The target is a chalcone isomerase family protein from a Bdellovibrionales bacterium.

Target sequence: MRRYLATLGLILPFAALIAAQKGGMSFPDAITVSGKKLSLNGIGIREATIFKVDVYVAALYVPEKSKASQALLDSKGPKKIEMRFVRSVSKDDLTKAWKAGFENNCEKNCERFTPALDRLNSMMAPVKEGQTMSFTFLKDKVEVSLDQKTLGKVEGPGIDSQLLRLWIGNPPNSGLKEGLLGSE

Starting minibinder: SIREKIEKLKEAAEEKMKELFEEGDPEGLKKEMKKYLKLMEVAEEHGLEELFDEEDVRFIRNYLFQ

The two are predicted to dock like this:
Amino acid sequence: MRRYLATLGLILPFAALIAAQKGGMSFPDAITVSGKKLSLNGIGIREATIFKVDVYVAALYVPEKSKASQALLDSKGPKKIEMRFVRSVSKDDLTKAWKAGFENNCEKNCERFTPALDRLNSMMAPVKEGQTMSFTFLKDKVEVSLDQKTLGKVEGPGIDSQLLRLWIGNPPNSGLKEGLLGSE
Amino acid sequence: SIREKIEKLKEAAEEKMKELFEEGDPEGLKKEMKKYLKLMEVAEEHGLEELFDEEDVRFIRNYLFQ
């Protein structure tokens, strides 16, 4: 019986060719954004608190895969992050996380991103376990949605690259970035 | 200093809570969590509440009082 399940493992790898799994979540290996194919670059897990509890499982979709965060940040074309929450998060915690993310990913002239941060925070409401928040990164623009409903967009020169740094630049936990880069 | 004393006690309490959480000792964990919140009250009285992460405190309160 156990060897039969290992033989069925060839069937399970076929399912992995269509989708990838991590943290109990399955993500398709490709999606279409604005008529362009994006490939699944990796899957990461956001952990929080001194207890390292899972908050969300995220997938990063890019035009061309890379394990190098700077290559992805510099690359042209659309990118998408899907965040599937496994734990409810308050509006206050979301807004504090966005603020900390911008602060941890900016070295100078950081006040230029205050309008984008304020705009992002204005879209936030409590997120429940089981909901999906998505970020679609376009040139100088990021579109934000919750459960397939567009909440709004943040705009500004370089805001797409700057906001993406919150996951693959200096992340809240290293495992999130490492997973999204396909390094674990 | 009072800041240094609070930081030392906070670190010790966090280590103990992490151990009890991993071991699956909910009664020991709750007891230590209550001590942690009391330490935070002392810190607040001294204007040092920023030493405590709001995300940690909220998780602990939900665990104790939900």

All structures and binding outcomes here are computed, not measured.

## Design 1: positions 21, 56, 58

With the binder swaps F21->M, D56->P and R58->M, predicted affinity is far lower, so the starting design remains the baseline. No reliable complex emerges. Originally, binder F21 lies against target F51, R58 pairs with target D93, and D56 hydrogen-bonds to the target's I50 backbone. Proline cannot replace that bond and may distort the binder's third helix.

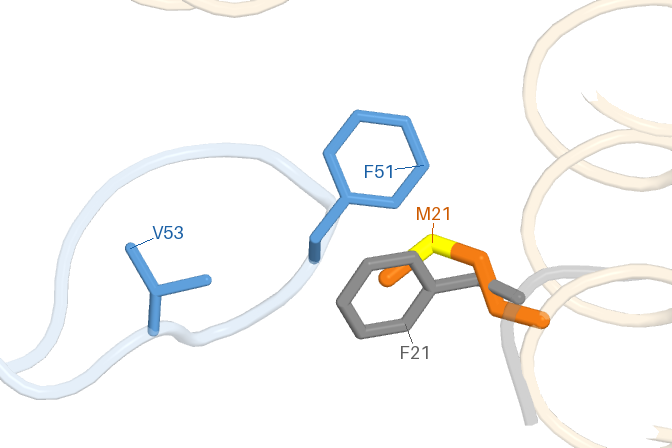
F21->M overlaid on the baseline pose near target F51 and V53, with the old side chain gray, the new orange and target residues blue. These views use one predicted model apiece and draw its polar contacts as dashes; a bond that most other predictions lack is treated as absent in the text.

## Design 2: positions 18, 56, 59, 60

K18->W, D56->L, F59->W and I60->F make a much poorer predicted binder, with no dependable placement. The original residues all touch the target loop spanning T49 to V53. Larger rings may crowd it, and leucine lacks the aspartate's hydrogen-bonding oxygens.

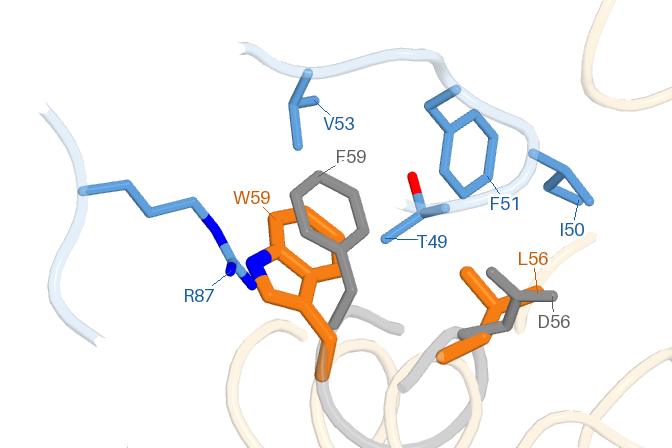
F59->W and D56->L overlaid on the baseline pose, with target T49, I50, F51 and V53.

## Design 3: positions 13, 50, 54, 55

A13->L, E50->P, E54->A and E55->F give far higher predicted affinity, and this becomes the baseline. Where binder E55 only grazed the target, F55 nestles among target R46, A48, V55, V89, D93 and A97. Putting a ring instead of a charge on this largely nonpolar patch is probably the main gain, though no swap is isolated.

Binder P50 now rests on target A100 and E103, and A54 trades a salt bridge with target K96 for packing on D93. Binder L13 makes no lasting contact. The pose also shifts, bringing binder Y36 onto target I50 and letting binder D53 engage target R46 and the T49 backbone.

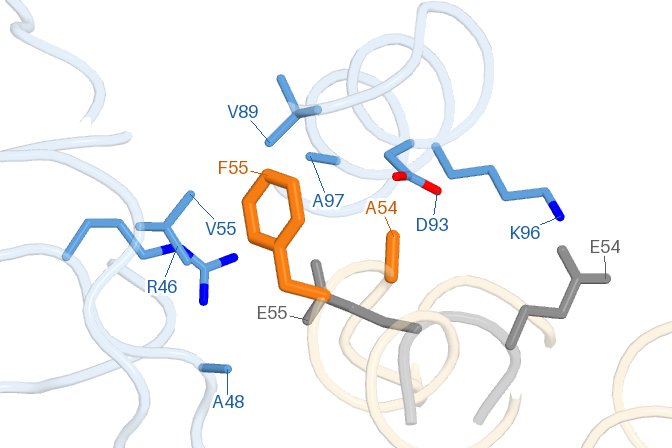
E55->F and E54->A among target R46, A48, V55, V89, D93, K96 and A97.

## Design 4: positions 21, 33, 55

Predicted affinity is much lower after F21->H, M33->R and F55->L, and the binding mode is uncertain. Binder F21 and M33 both cover target F51, so polar replacements plausibly spoil that ring's greasy surroundings. Leucine may also fill the patch around target V55 less completely.

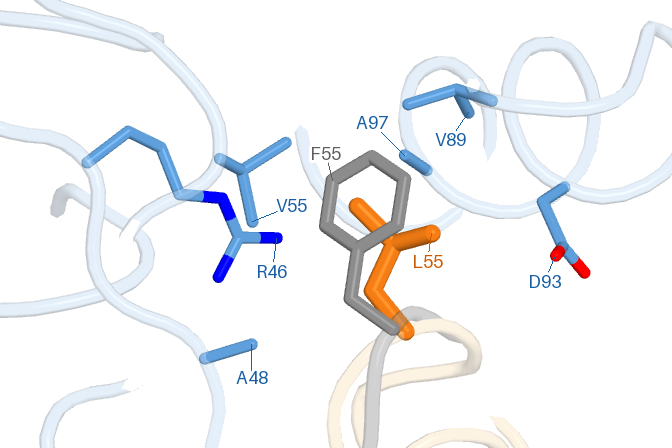
F55->L with target R46, A48, V55, V89, D93 and A97.

## Design 5: positions 49, 50, 54, 55

The design carrying E49->I, P50->V, A54->L and F55->W is a far poorer predicted binder. The salt bridge from binder E49 to target K99 disappears, and V50 only skims the helix that proline rested on. Binder L54 reaches target K96 and A97, while W55 loses target D93 and A97. The two enlarged neighbors may be competing for space.

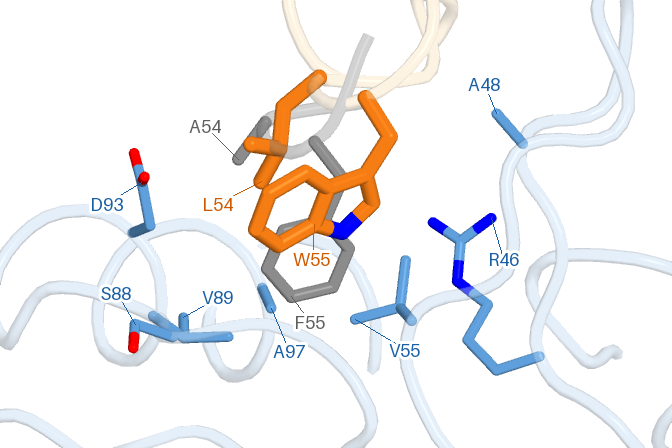
F55->W and A54->L beside target R46, A48, V55, V89, D93 and A97.

## Design 6: positions 14, 21, 36

For E14->Y, F21->W and Y36->F, predicted affinity is lower. Binder residues 14 and 36 still touch target I50, and W21 still meets target F51. Binder D53 stops packing against target T49, but the contacts otherwise offer little explanation.

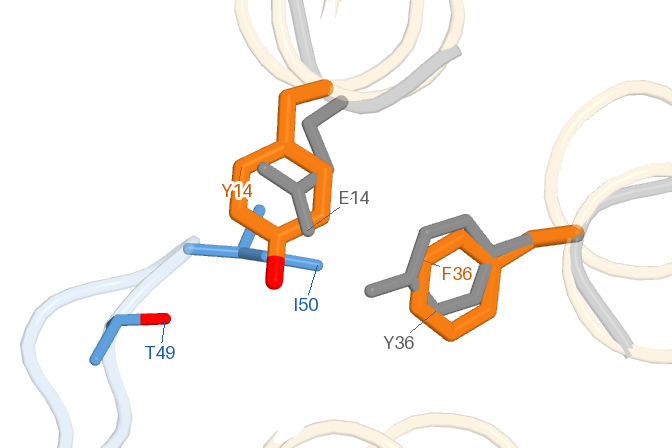
E14->Y and Y36->F near target T49 and I50.

## Design 7: positions 14, 55, 58, 59

Combining E14->F, F55->L, R58->Q and F59->M yields a much poorer predicted binder that cannot be placed with confidence. The binder's third helix gives up the rings lying on target V55 and V89 and on F51 and V53, along with the charge paired with target D93. Any of these losses could matter.

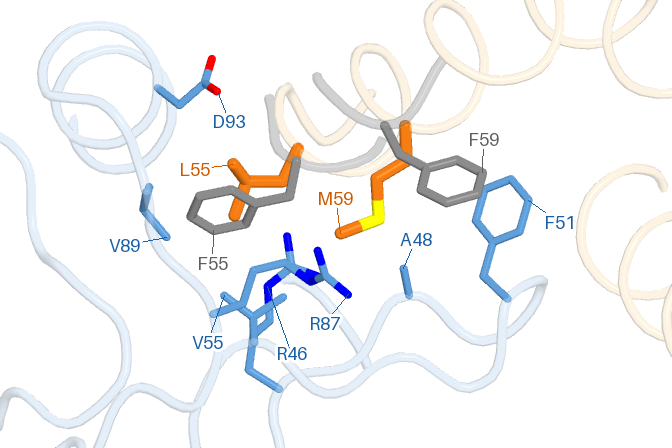
F55->L and F59->M with target R46, A48, F51, V55 and V89.

## Design 8: positions 36, 44, 55

Y36->L, E44->R and F55->E leave predicted affinity far lower, without a trustworthy pose. Glutamate returns a charge to the nonpolar patch, probably undoing the gain of design 3. Binder R44 might also repel target K96.

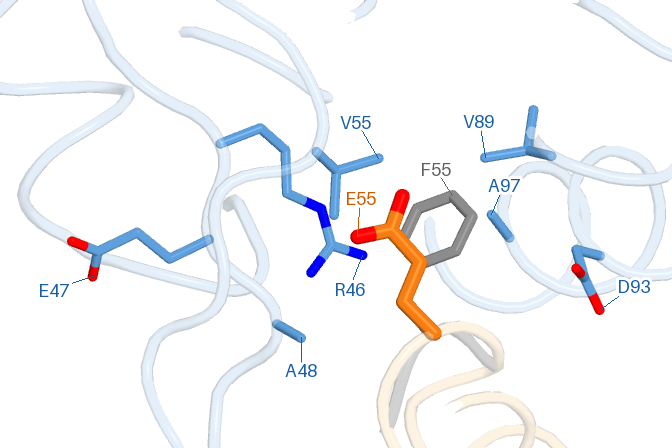
F55->E overlaid on the baseline pose, among target R46, A48, V55, V89 and D93.

## Design 9: positions 49, 50, 54, 59

After E49->P, P50->K, A54->G and F59->L, the design is a far poorer predicted binder. Its position on the target is unresolved. Moving the proline and adding glycine could unsettle the binder's loop and third helix, while leucine removes the ring that lay against target F51 and V53.

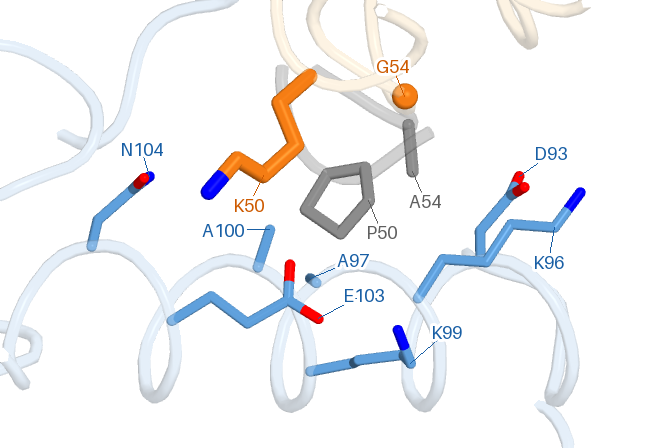
P50->K and A54->G alongside target D93, K96, K99, A100 and E103.

## Design 10: positions 14, 49, 54, 59

With E14->D, E49->K, A54->S and F59->H, predicted affinity is much lower, and no convincing complex forms. Binder K49 would face target K99 with a like charge, and histidine is probably too polar a partner for target F51 and V53.

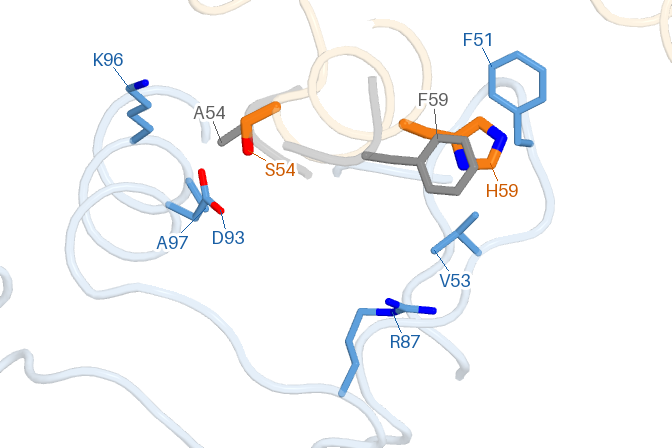
F59->H and A54->S near target F51, V53, R87, D93 and K96.

## Design 11: positions 36, 50, 58, 60

Y36->L, P50->R, R58->K and I60->T produce a much poorer predicted binder. Binder R50 and K58 keep their predecessors' partners, but L36 scarcely reaches target I50. Elsewhere, binder F21, A54 and F55 lose target F51, D93 and A48, respectively. The cost seems to be looser packing across the interface.

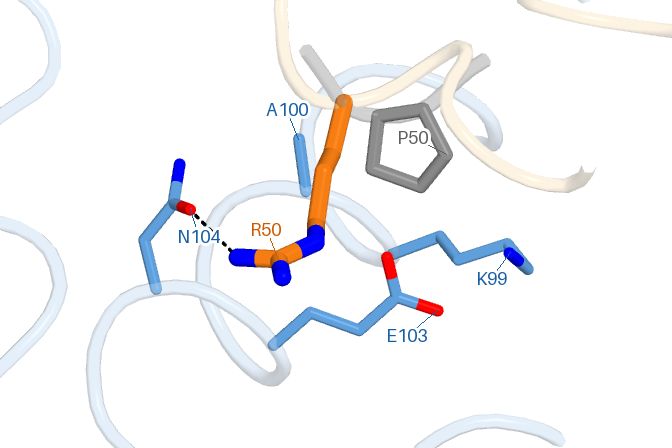
P50->R beside target K99, A100, E103 and N104.

## Design 12: positions 14, 19, 28, 58

E14->G, E19->K, G28->K and R58->M make a better predicted binder, which replaces design 3 as the baseline. Binder M58 gives up the salt bridge to target D93 but still touches it and adds target V89, plausibly extending the nonpolar contact beside binder F55. Binder A54 moves onto target K96 and A97, and binder D56 gains target F51.

Binder G14 only brushes target I50, and neither new lysine holds a steady contact. R58->M also appeared in design 1, suggesting that the trouble there lay in its companions or the earlier pose.

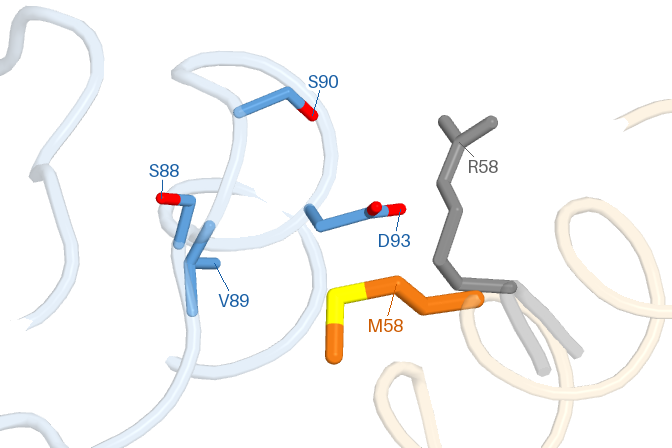
R58->M with target S88, V89, S90 and D93.

## Design 13: positions 53, 55, 56, 59

Following D53->S, F55->Q, D56->L and F59->P, predicted affinity is far lower and the pose is unreliable. In the baseline, binder D53 pairs with target R46, and both aspartates hydrogen-bond to the target backbone around T49. These swaps remove both carboxylates and two packing rings, and proline may kink the helix.

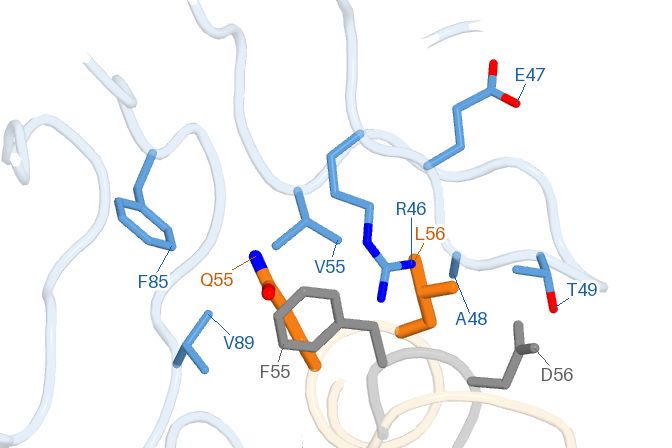
D56->L and F55->Q overlaid on the baseline pose, near target R46, A48, T49, V55 and V89.

## Design 14: positions 18, 49, 55, 56

K18->V, E49->W, F55->Q and D56->M result in a far poorer predicted binder with no well-defined placement. Removing binder K18 might ease repulsion from target K52, but losing the F55 ring and the D56 hydrogen bonds from the binder probably outweighs that.

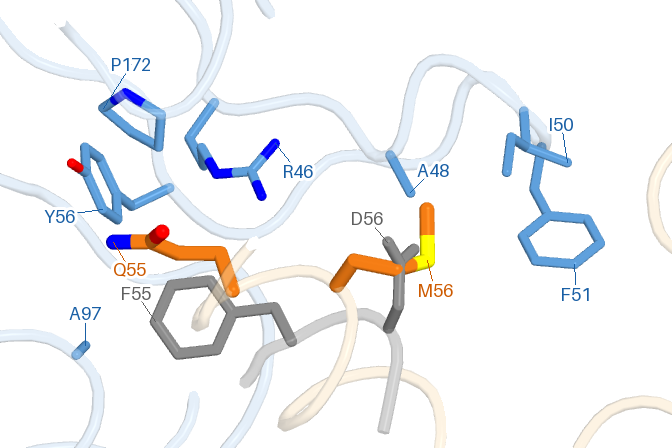
F55->Q and D56->M with target R46, A48, I50, F51 and A97.

## Design 15: positions 21, 56, 60, 61

With F21->Y, D56->N, I60->K and R61->H, predicted affinity is much lower, and the complex is uncertain. Neutral asparagine may hold the target's loop backbone less well than aspartate. Binder K60 would also put a charge beside target F51, and H61 probably forfeits the salt bridge to target D93.

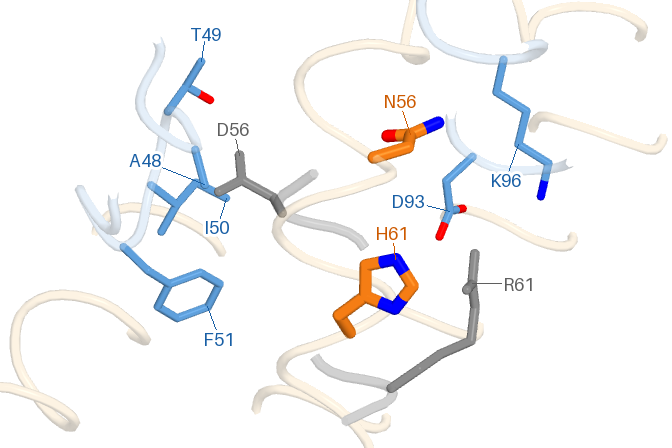
D56->N and R61->H overlaid on the baseline pose, with target T49, I50, F51, D93 and K96.

## Design 16: positions 10, 40, 62

K10->E, M40->Y and N62->E bring higher predicted affinity, and all three enter the baseline. None of these positions had a steady target contact. Now binder Y40 hydrogen-bonds to target K96 and E62 forms a salt bridge with target R87, while E10 just grazes target I50.

Binder E44 also pairs with target K96, and binder D53 and D56 add hydrogen bonds to target T49 and the F51 backbone, respectively. The gain likely comes from giving basic residues at the rim polar partners while preserving the core.

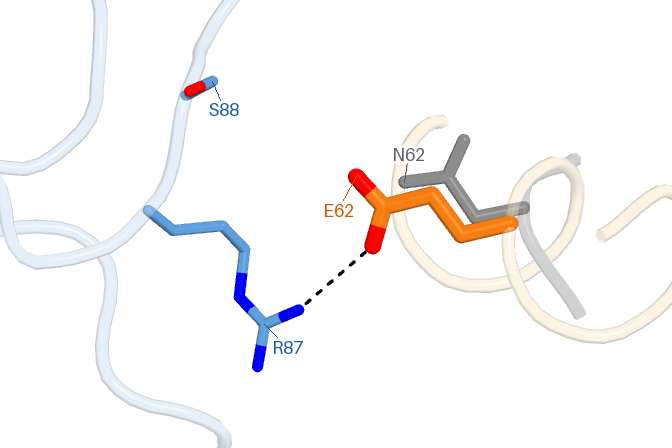
N62->E beside target R87 and S88.

## Design 17: positions 44, 54, 55

The design with E44->H, A54->S and F55->I is a poorer predicted binder. Binder I55 retains target A48, V55 and V89 but misses R46 and A97, and binder H44 loses the salt bridge to target K96. Binder S54 gains a hydrogen bond to the target's D93 backbone, apparently too little compensation, especially as binder R61 no longer pairs with that aspartate.

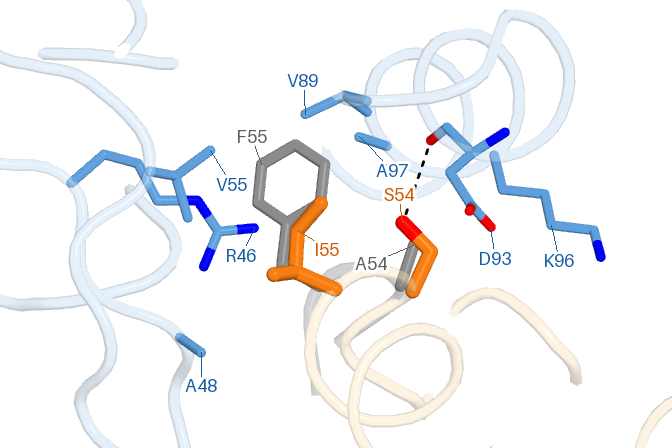
F55->I and A54->S among target R46, A48, V55, V89, D93 and A97.

## Design 18: positions 14, 21, 36, 56

For G14->I, F21->Y, Y36->M and D56->T, predicted affinity is lower. Binder I14 picks up target I50 as M36 lets go, and binder Y21 stays on target F51. Binder T56 keeps the hydrogen bonds to target T49 but not those to the I50 and F51 backbone, suggesting that a hydroxyl only partly replaces the carboxylate.

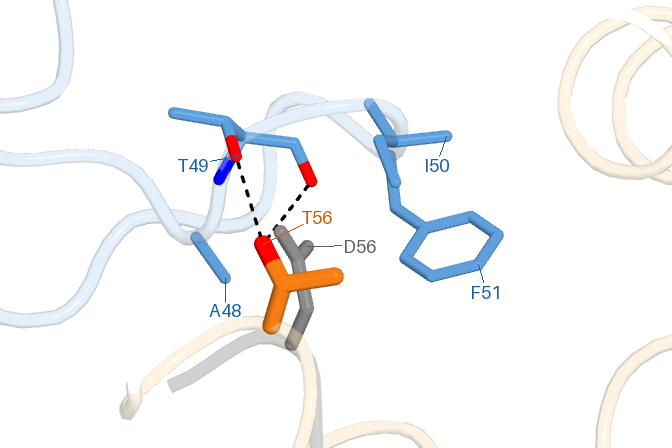
D56->T with target A48, T49, I50 and F51.

## What this target wants

Design 16 is the best overall, with far higher predicted affinity than the start. It carries the swaps from designs 3, 12 and 16.

Its sequence: SIREKIEKLEEALGEKMKKLFEEGDPEKLKKEMKKYLKLYEVAEEHGLEPLFDAFDVMFIREYLFQ

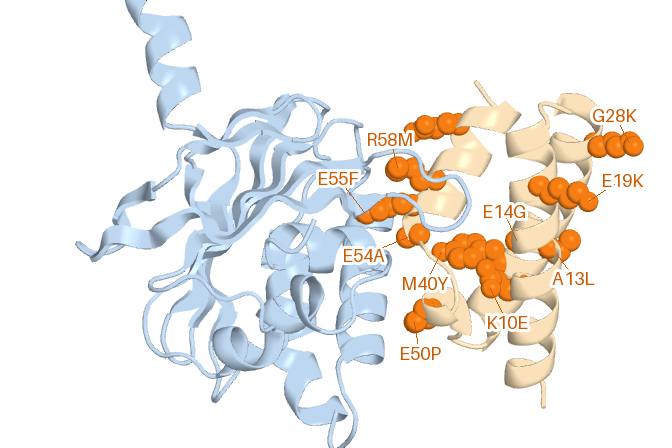
The final complex, with the target pale blue, the binder pale orange and side chains that differ from the start as orange spheres.

Because swaps always come in groups, the preferences at single positions are inferences. The predictions favor phenylalanine at binder position 55, on the patch formed by target R46, A48, V55, V89 and A97, with methionine at 58 alongside. They also favor a double hold on the target's T49 to F51 loop. Binder D53 and D56 hydrogen-bond to its backbone, while binder M17, F21, M33, F59 and I60 surround target F51 and binder Y36 covers target I50.

Along the target helix, compact binder residues P50 and A54 are preferred. At the rim, the predictions favor acidic or hydrogen-bonding partners for basic residues: binder Y40 and E44 for target K96, E49 for target K99, and E62 for target R87.

For high predicted affinity, avoid polar, smaller or bulkier replacements for binder F55, loss of the binder's D56 carboxylate or F59 ring, and new charges against the target's F51 ring.